The target is a transferrin-binding protein B C-lobe/N-lobe beta barrel domain-containing protein from Acidobacteriota, possibly a single domain of it.

Target sequence: MPNISGSFSGRATSQTTISLPDIPDHAMNLMEVTGLQKSSDEKWNEARITYWGAADLIAGNGPQRGYFVNEHPDGDRDFGTFEGKIATAGGQVTIEGNWKYAGGTGKFKGITGGGTYKGRATSPVELENSWEGTYQLTAKTQAA

Starting binder sequence: GDNFGQIMTFIKIFEKQNIKVAIKWIEFAIELLEEELAKLKKEGKDKKRQKKIKKQLKELRKRLKKAQKKAQ

The predicted pose of the binder on its target:
Amino acid sequence: MPNISGSFSGRATSQTTISLPDIPDHAMNLMEVTGLQKSSDEKWNEARITYWGAADLIAGNGPQRGYFVNEHPDGDRDFGTFEGKIATAGGQVTIEGNWKYAGGTGKFKGITGGGTYKGRATSPVELENSWEGTYQLTAKTQAA
Amino acid sequence: GDNFGQIMTFIKIFEKQNIKVAIKWIEFAIELLEEELAKLKKEGKDKKRQKKIKKQLKELRKRLKKAQKKAQ
């Protein structure tokens, strides 16, 4: 399976947080983040990513999961899921986990694969994220 | 969306973990609300939201002063 990697600078375009009264610093968060992909592979470069995540945090620590969509410059899409964790320590917020394709359109039709991601907050609404993994296009899948 | 709730959640955490980071996040929250307030005043819109923002800014400025004293 071919290797693929990329990174993006993300900005939270929407967040909703509910604080729970059961234990100190317990919050559930929903967020929408957008960014522009940078990849050395031209097929993945310059896609506009949006992802939607849900997190369950105690003192800024806990699981996250959600969905991503990349809109490519030619109008093709790839999309999938992620799951991982958010960690908060020493005033730094980091994320890490696994992602996988759920599908795509055009040149990404029938795409499978997945990998890992790592990221960190760079401001209250900004983050840097890098990812890597592998992918496969089936023999019956052609560029649309 | 309401980024303010998430920002306040982490401000409270950072006040315990790293007061200098907490100060930066409080300053960001103040700037965010000041920008929204200025826009609403210019457009003459949503006086209820304006009143809420003014109250939030007052609390954040108190919080900032307290955090700055701790960082000395």

All structures and effects on binding described here come from computer prediction, not from laboratory measurement.

## Variant 1: K16R and N18H

The binder's Lys16 forms a salt bridge with target Asp25, and its loop residue Asn18 hydrogen-bonds to the backbone of target Gly90. What happens with K16R and N18H together?

Prediction: Binding is expected to be greatly reduced, and the starting binder remains the working design. The variant cannot be placed reliably on the target. Arginine keeps the positive charge, but either new side chain may have an unsuitable shape.

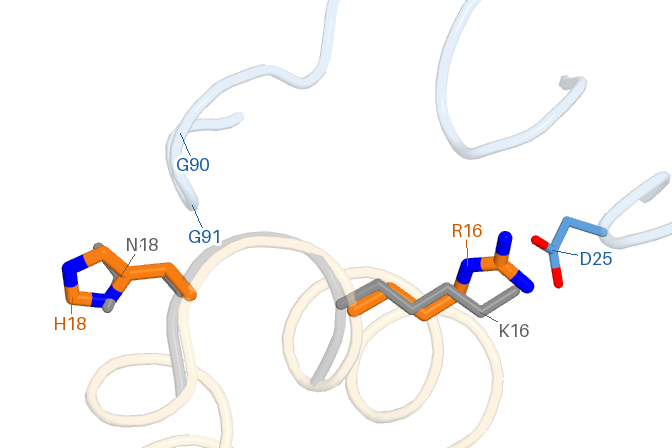
K16R and N18H near target Asp25, Gly90 and Gly91, with old side chains gray, new ones orange and target residues blue. Only one of the repeated predictions is pictured each time, with dashes for its possible hydrogen bonds; a bond that most other predictions lack is treated as absent in the text.

## Variant 2: F28E

Phe28, in the binder's second helix, rests against target Pro124 and Val125. How does F28E fare?

Prediction: Predicted binding is improved, and F28E enters the working design. Glu28 still touches Pro124, while binder Leu32 now meets Val125. The ring seems dispensable, perhaps because leucine can cover the hydrophobic valine instead.

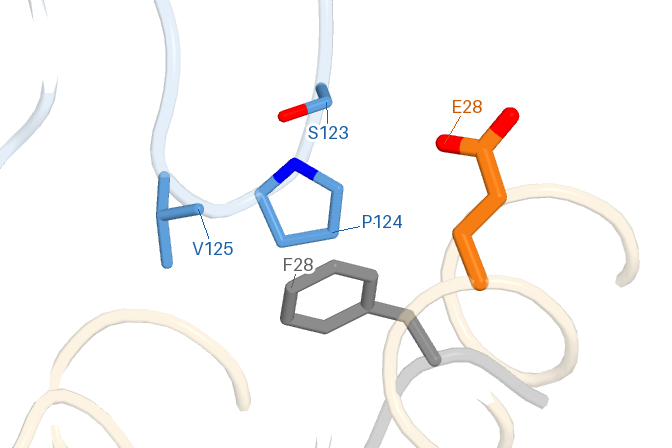
F28E beside target Ser123, Pro124 and Val125.

## Variant 3: G1E and I13F

The binder's Gly1 grazes target Ser14 and Gln15, and Ile13, in its first helix, lies against target Ala59. What follows from G1E with I13F?

Prediction: This is expected to be a much weaker binder, and both changes are dropped. No dependable binding geometry emerges. A rigid ring could crowd the Ala59 loop, though the new terminal charge may also matter.

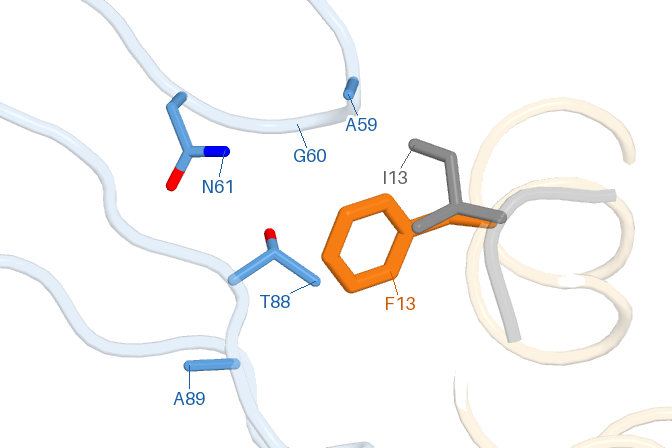
I13F near target Ala59, Gly60 and Thr88.

## Variant 4: N3D and Q17L

In the binder's first helix, Asn3 hydrogen-bonds to target Gln15 and touches Val125, while Gln17 bonds to the backbone of target Gly91. What do N3D and Q17L do?

Prediction: The pair is expected to hurt badly and is discarded. Where the binder sits becomes uncertain. Both changes remove an amide that can donate hydrogen bonds, so either could be responsible.

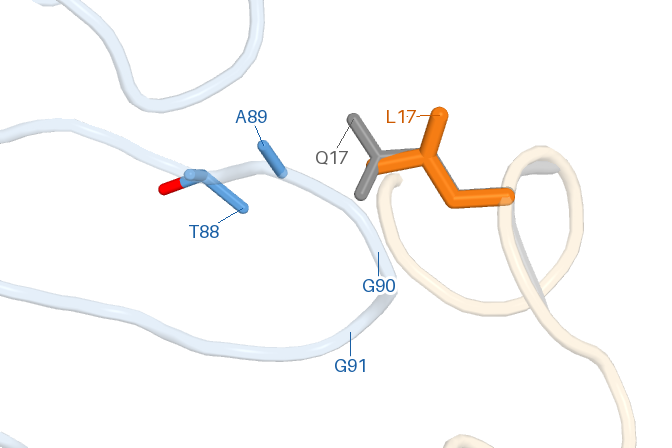
Q17L beside target Thr88, Ala89, Gly90 and Gly91.

## Variant 5: T9V

Thr9, in the binder's first helix, only skims target Thr17 and Ala27. What is the effect of T9V?

Prediction: The change is expected to enhance affinity, and it is kept. Val9 settles against Ala27. Swapping a hydroxyl for a methyl at nearly constant size probably gives that alanine a better nonpolar partner.

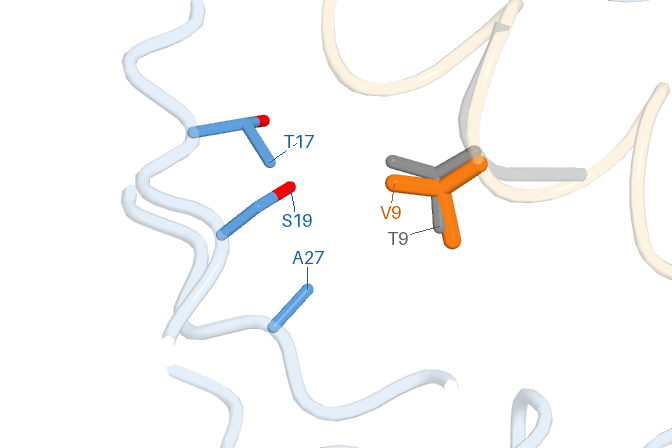
T9V near target Thr17, Ser19 and Ala27.

## Variant 6: V9Y

The binder's Val9 now contacts target Ala27. What does the larger side chain of V9Y do there?

Prediction: Predicted binding is essentially unchanged, so valine stays. Tyr9 lies against target Asp25, Ala27, Leu57 and Gly60 and hydrogen-bonds to the backbone of Asp25, Ala59 and Gly60. These added contacts do not explain the flat result, although the cost of stripping water from polar groups may offset them.

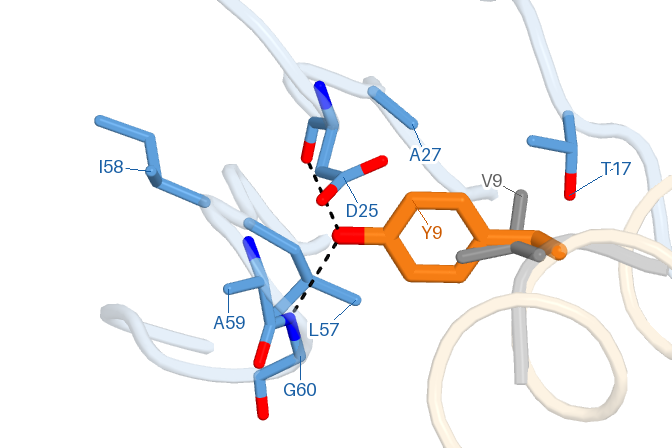
V9Y among target Asp25, Ala27, Leu57, Ala59 and Gly60.

## Variant 7: D2L and Q17V

The binder's Asp2 brushes target Gln15. Its Gln17 touches target Ala89 and hydrogen-bonds to the backbone of Gly90 and Gly91. How do D2L and Q17V fare?

Prediction: A large loss of affinity is expected, and neither change is kept. The modelled complex is unreliable. Valine cannot make glutamine's side-chain hydrogen bonds, which makes Q17V the likelier cause, though D2L is not excluded.

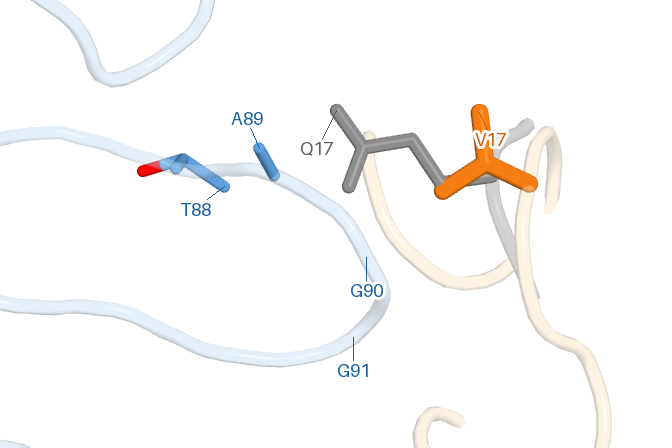
Q17V beside target Thr88, Ala89, Gly90 and Gly91.

## Variant 8: V9Y and F14Q

In the binder's first helix, Val9 touches target Ala27, and Phe14 covers target Thr88, Gly91 and Val93. What happens when V9Y is combined with F14Q?

Prediction: This is expected to be a stronger binder, and both changes join the working design. Tyr9 makes the same contacts as in variant 6, and Gln14 hydrogen-bonds to the Gly91 backbone. Binder Gln17 gains a bond to the Thr88 backbone and closer contact with Thr88 and Gly90. Meanwhile, binder Gln6 loses its bond to target Thr17 and some contact with Asn29, and binder Phe10 leaves Thr88.

Since V9Y alone is neutral, F14Q appears to supply the gain, at least alongside Tyr9. The exposed backbone of this target loop probably suits an amide better than a ring.

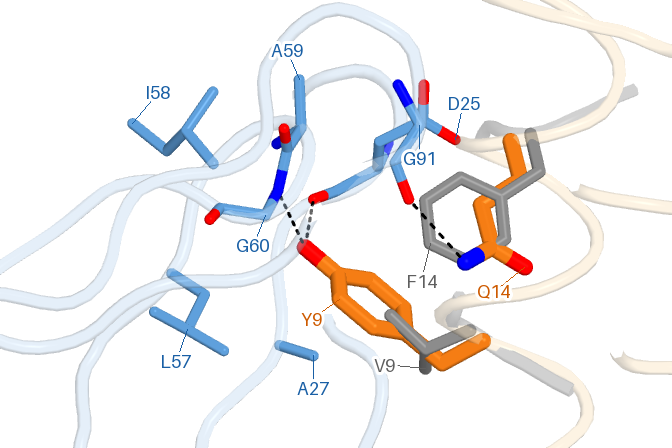
V9Y and F14Q with target Asp25, Ala27, Leu57, Ala59, Gly60 and Gly91.

## Variant 9: G1Q and G5D

The backbone of binder Gly1 now hydrogen-bonds to target Ser14, while binder Gly5 hardly reaches target Thr17. What comes of G1Q with G5D?

Prediction: Predicted binding holds about level, and both glycines stay. Gln1 touches target Thr13, and Asp5 remains marginal. Binder Gln6 regains its bond to Thr17 as binder Asn3 loses one to Gln15, so the shifts may cancel.

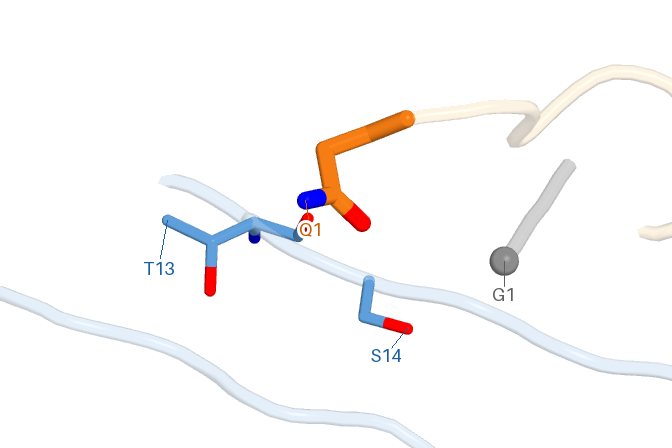
G1Q near target Thr13 and Ser14.

## Variant 10: Q17N

The binder's Gln17 hydrogen-bonds to the backbone of target Thr88, Gly90 and Gly91 and lies against Ala89. What does shortening it with Q17N do?

Prediction: The change is expected to reduce affinity sharply and is rejected. Asn17 only grazes Thr88 and Gly91, and binder Asn18 loses its bond to Gly90. New contacts from binder Ile7 to Val125 and Phe10 to Gly60 do not compensate. Together with the leucine and valine variants, this suggests the site needs both an amide and glutamine's reach.

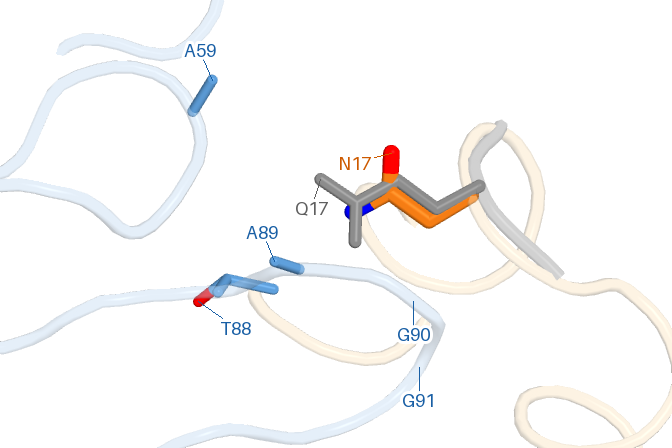
Q17N beside target Thr88, Ala89, Gly90 and Gly91.

## Variant 11: Q14N

The binder's Gln14 touches target Gly91 and hydrogen-bonds to its backbone. How does Q14N compare?

Prediction: Predicted binding is reduced, so Gln14 stays. Asn14 loses the bond, and binder Gln17 loses its hold on Thr88, although binder Gln6 and Ile7 gain contacts with target Thr17 and Val125. Asparagine is probably too short, and the two neighboring glutamines may support each other.

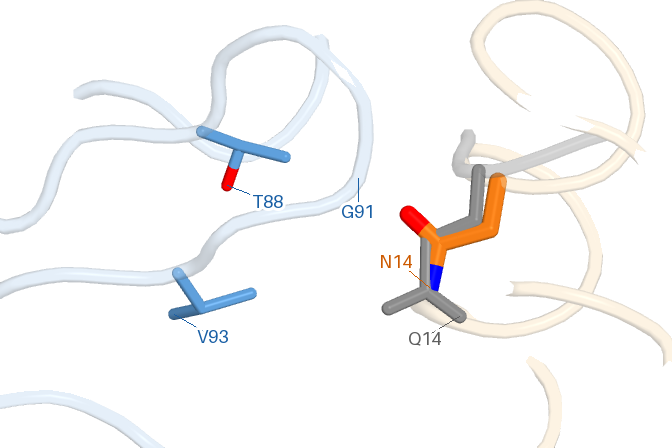
Q14N near target Thr88, Gly91 and Val93.

## Variant 12: F10D and E28W

The binder's Phe10 rests on target Val93, and its Glu28 on target Pro124. What is the result of F10D with E28W?

Prediction: This is expected to be a far weaker binder, and the pair is dropped. No trustworthy placement is found. Burying a charge against Val93 would be costly, but the bulky tryptophan could also contribute.

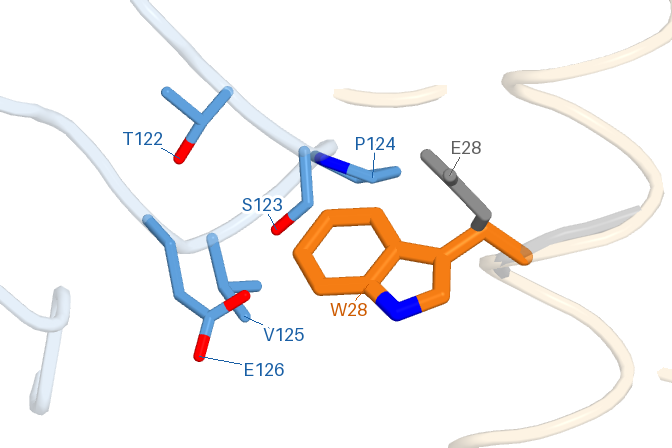
E28W beside target Ser123, Pro124 and Val125.

## Variant 13: Y9P

The binder's Tyr9 spans target Asp25, Ala27, Leu57 and the backbone of Ala59 and Gly60. What does Y9P do?

Prediction: It is expected to hurt severely, and Tyr9 is retained. Pro9 makes no consistent target contact. Binder Asn3 also loses close contact with Gln15 and Val125, and binder Gln6 loses its bond to Gln15. Since the small valine serves about as well as tyrosine, proline probably acts by distorting the helix.

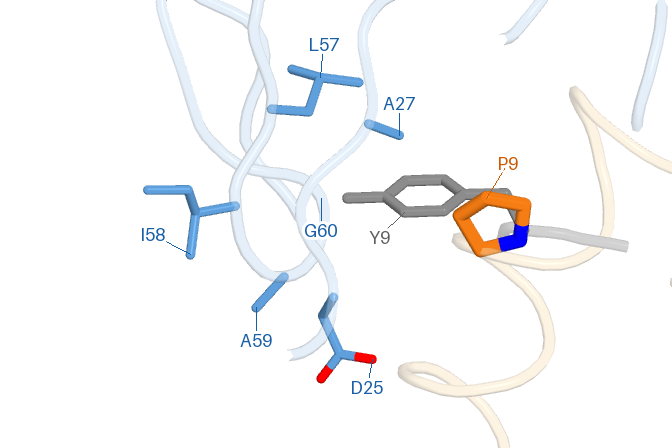
Y9P among target Asp25, Ala27, Leu57, Ala59 and Gly60.

## Variant 14: F10Y

The binder's Phe10 presents its ring to target Val93. What does adding a hydroxyl through F10Y do?

Prediction: Predicted binding is about the same, and Phe10 stays. Tyr10 keeps the Val93 contact, while binder Gln6 trades its bond to Gln15 for one to Thr17 and moves against Asn29. The shared ring seems to be what counts.

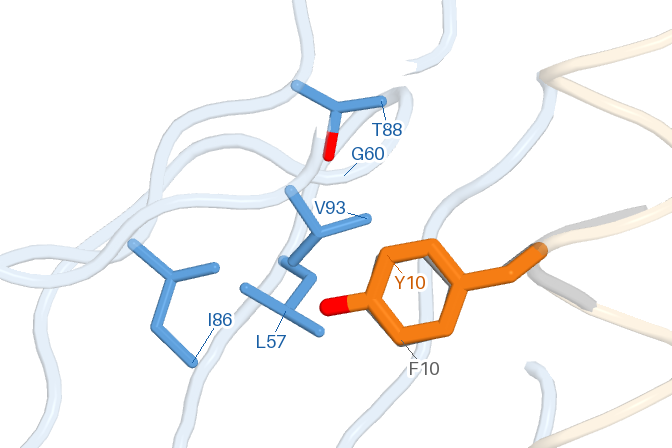
F10Y near target Leu57, Thr88 and Val93.

## Variant 15: G1Q

The binder's Gly1 bonds through its backbone to target Ser14. What does G1Q do on its own?

Prediction: No real change in affinity is expected, so Gly1 remains. Gln1 merely brushes target Ser14 and Gln15. The terminal hydrogen bond appears to matter little, perhaps because chain ends are mobile.

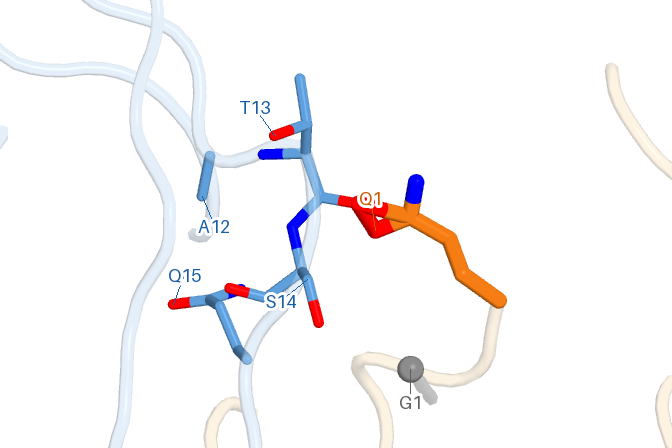
G1Q near target Thr13, Ser14 and Gln15.

## Variant 16: G5Q and I13M

The binder's Gly5 is at the fringe of target Thr17, and its Ile13 touches target Ala59. How do G5Q and I13M fare?

Prediction: The pair is expected to reduce affinity and is set aside. Gln5 stays peripheral, while Met13 touches both Ala59 and Asp25. The contacts do not explain the loss. Methionine's flexibility may carry a cost, but neither change is tested alone.

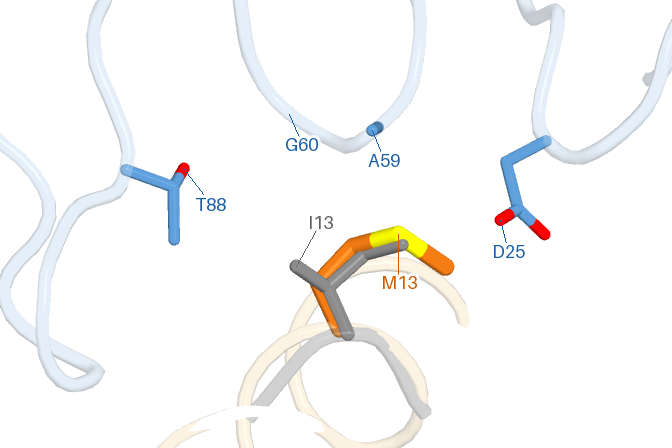
I13M near target Asp25, Ala59 and Gly60.

## Variant 17: F10P

The binder's Phe10 meets target Val93 from the middle of the first helix. What follows from F10P?

Prediction: Predicted binding is drastically reduced, and the change is discarded. The binder has no well-defined position on the target. Proline removes the aromatic ring and probably disrupts the helix that carries most of the interface.

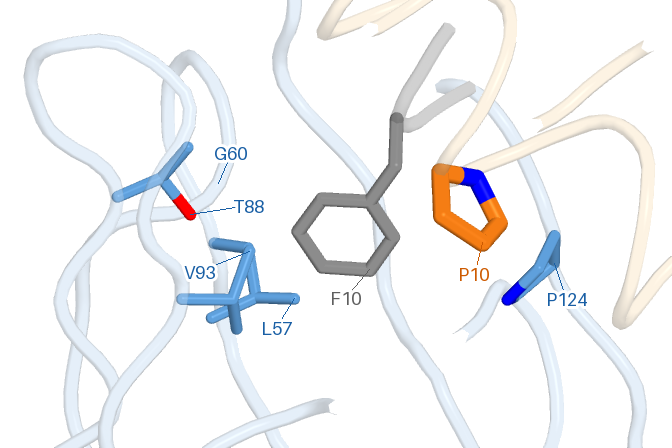
F10P near target Leu57, Thr88 and Val93.

## Variant 18: D2Q

The binder's Asp2, just ahead of the first helix, lightly touches target Gln15. What does removing its charge with D2Q do?

Prediction: Predicted binding is effectively unchanged, and Asp2 stays. Gln2 only skims target Thr13 and Gln15, and binder Asn3 loses contact with Val125. The position is probably too peripheral for this swap to matter.

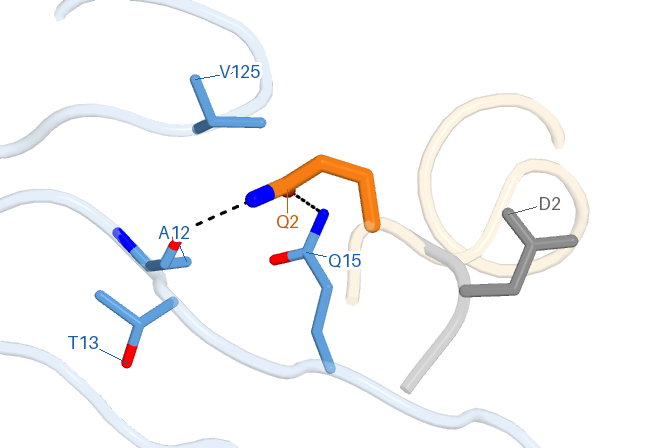
D2Q near target Thr13, Gln15 and Val125.

## The resulting design

The best design overall is variant 8, which differs from the start by T9Y, F14Q and F28E. It is expected to be a much stronger binder than the starting sequence, and its interface is modelled with confidence.

Final binder sequence: GDNFGQIMYFIKIQEKQNIKVAIKWIEEAIELLEEELAKLKKEGKDKKRQKKIKKQLKELRKRLKKAQKKAQ

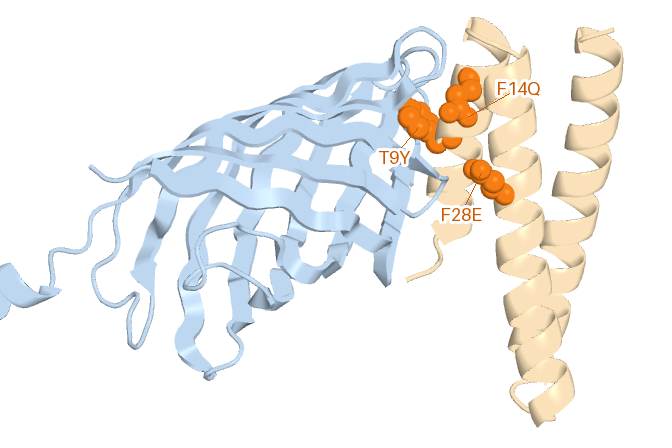
The whole final complex, with the target pale blue, the binder pale orange and the side chains that differ from the start as orange spheres.

## What this target wants

The predictions favor an intact first helix that offers long amides to the target backbone from Thr88 to Gly91. Binder positions 14 and 17 both favor glutamine, with Asn18 bonding alongside. Position 10 suits phenylalanine or tyrosine against target Val93, and position 9 suits valine or tyrosine against target Ala27.

On the second helix, glutamate is favored over phenylalanine at position 28, with binder Trp25 and Leu32 covering target Pro124 and Val125. Other modelled contacts, none tested in isolation, join binder Asn3 and Gln6 to target Gln15, binder Lys12 and Lys16 to target Asp25, and binder Ile13 to target Ala59. Positions 1 and 2 tolerate glutamine without benefit.

The predictions argue against proline at positions 9 and 10 and against shortening either Gln14 or Gln17. With less certainty, because the changes come in pairs, they also disfavor a nonpolar residue at 17, a negative charge at 10 and larger side chains at 13.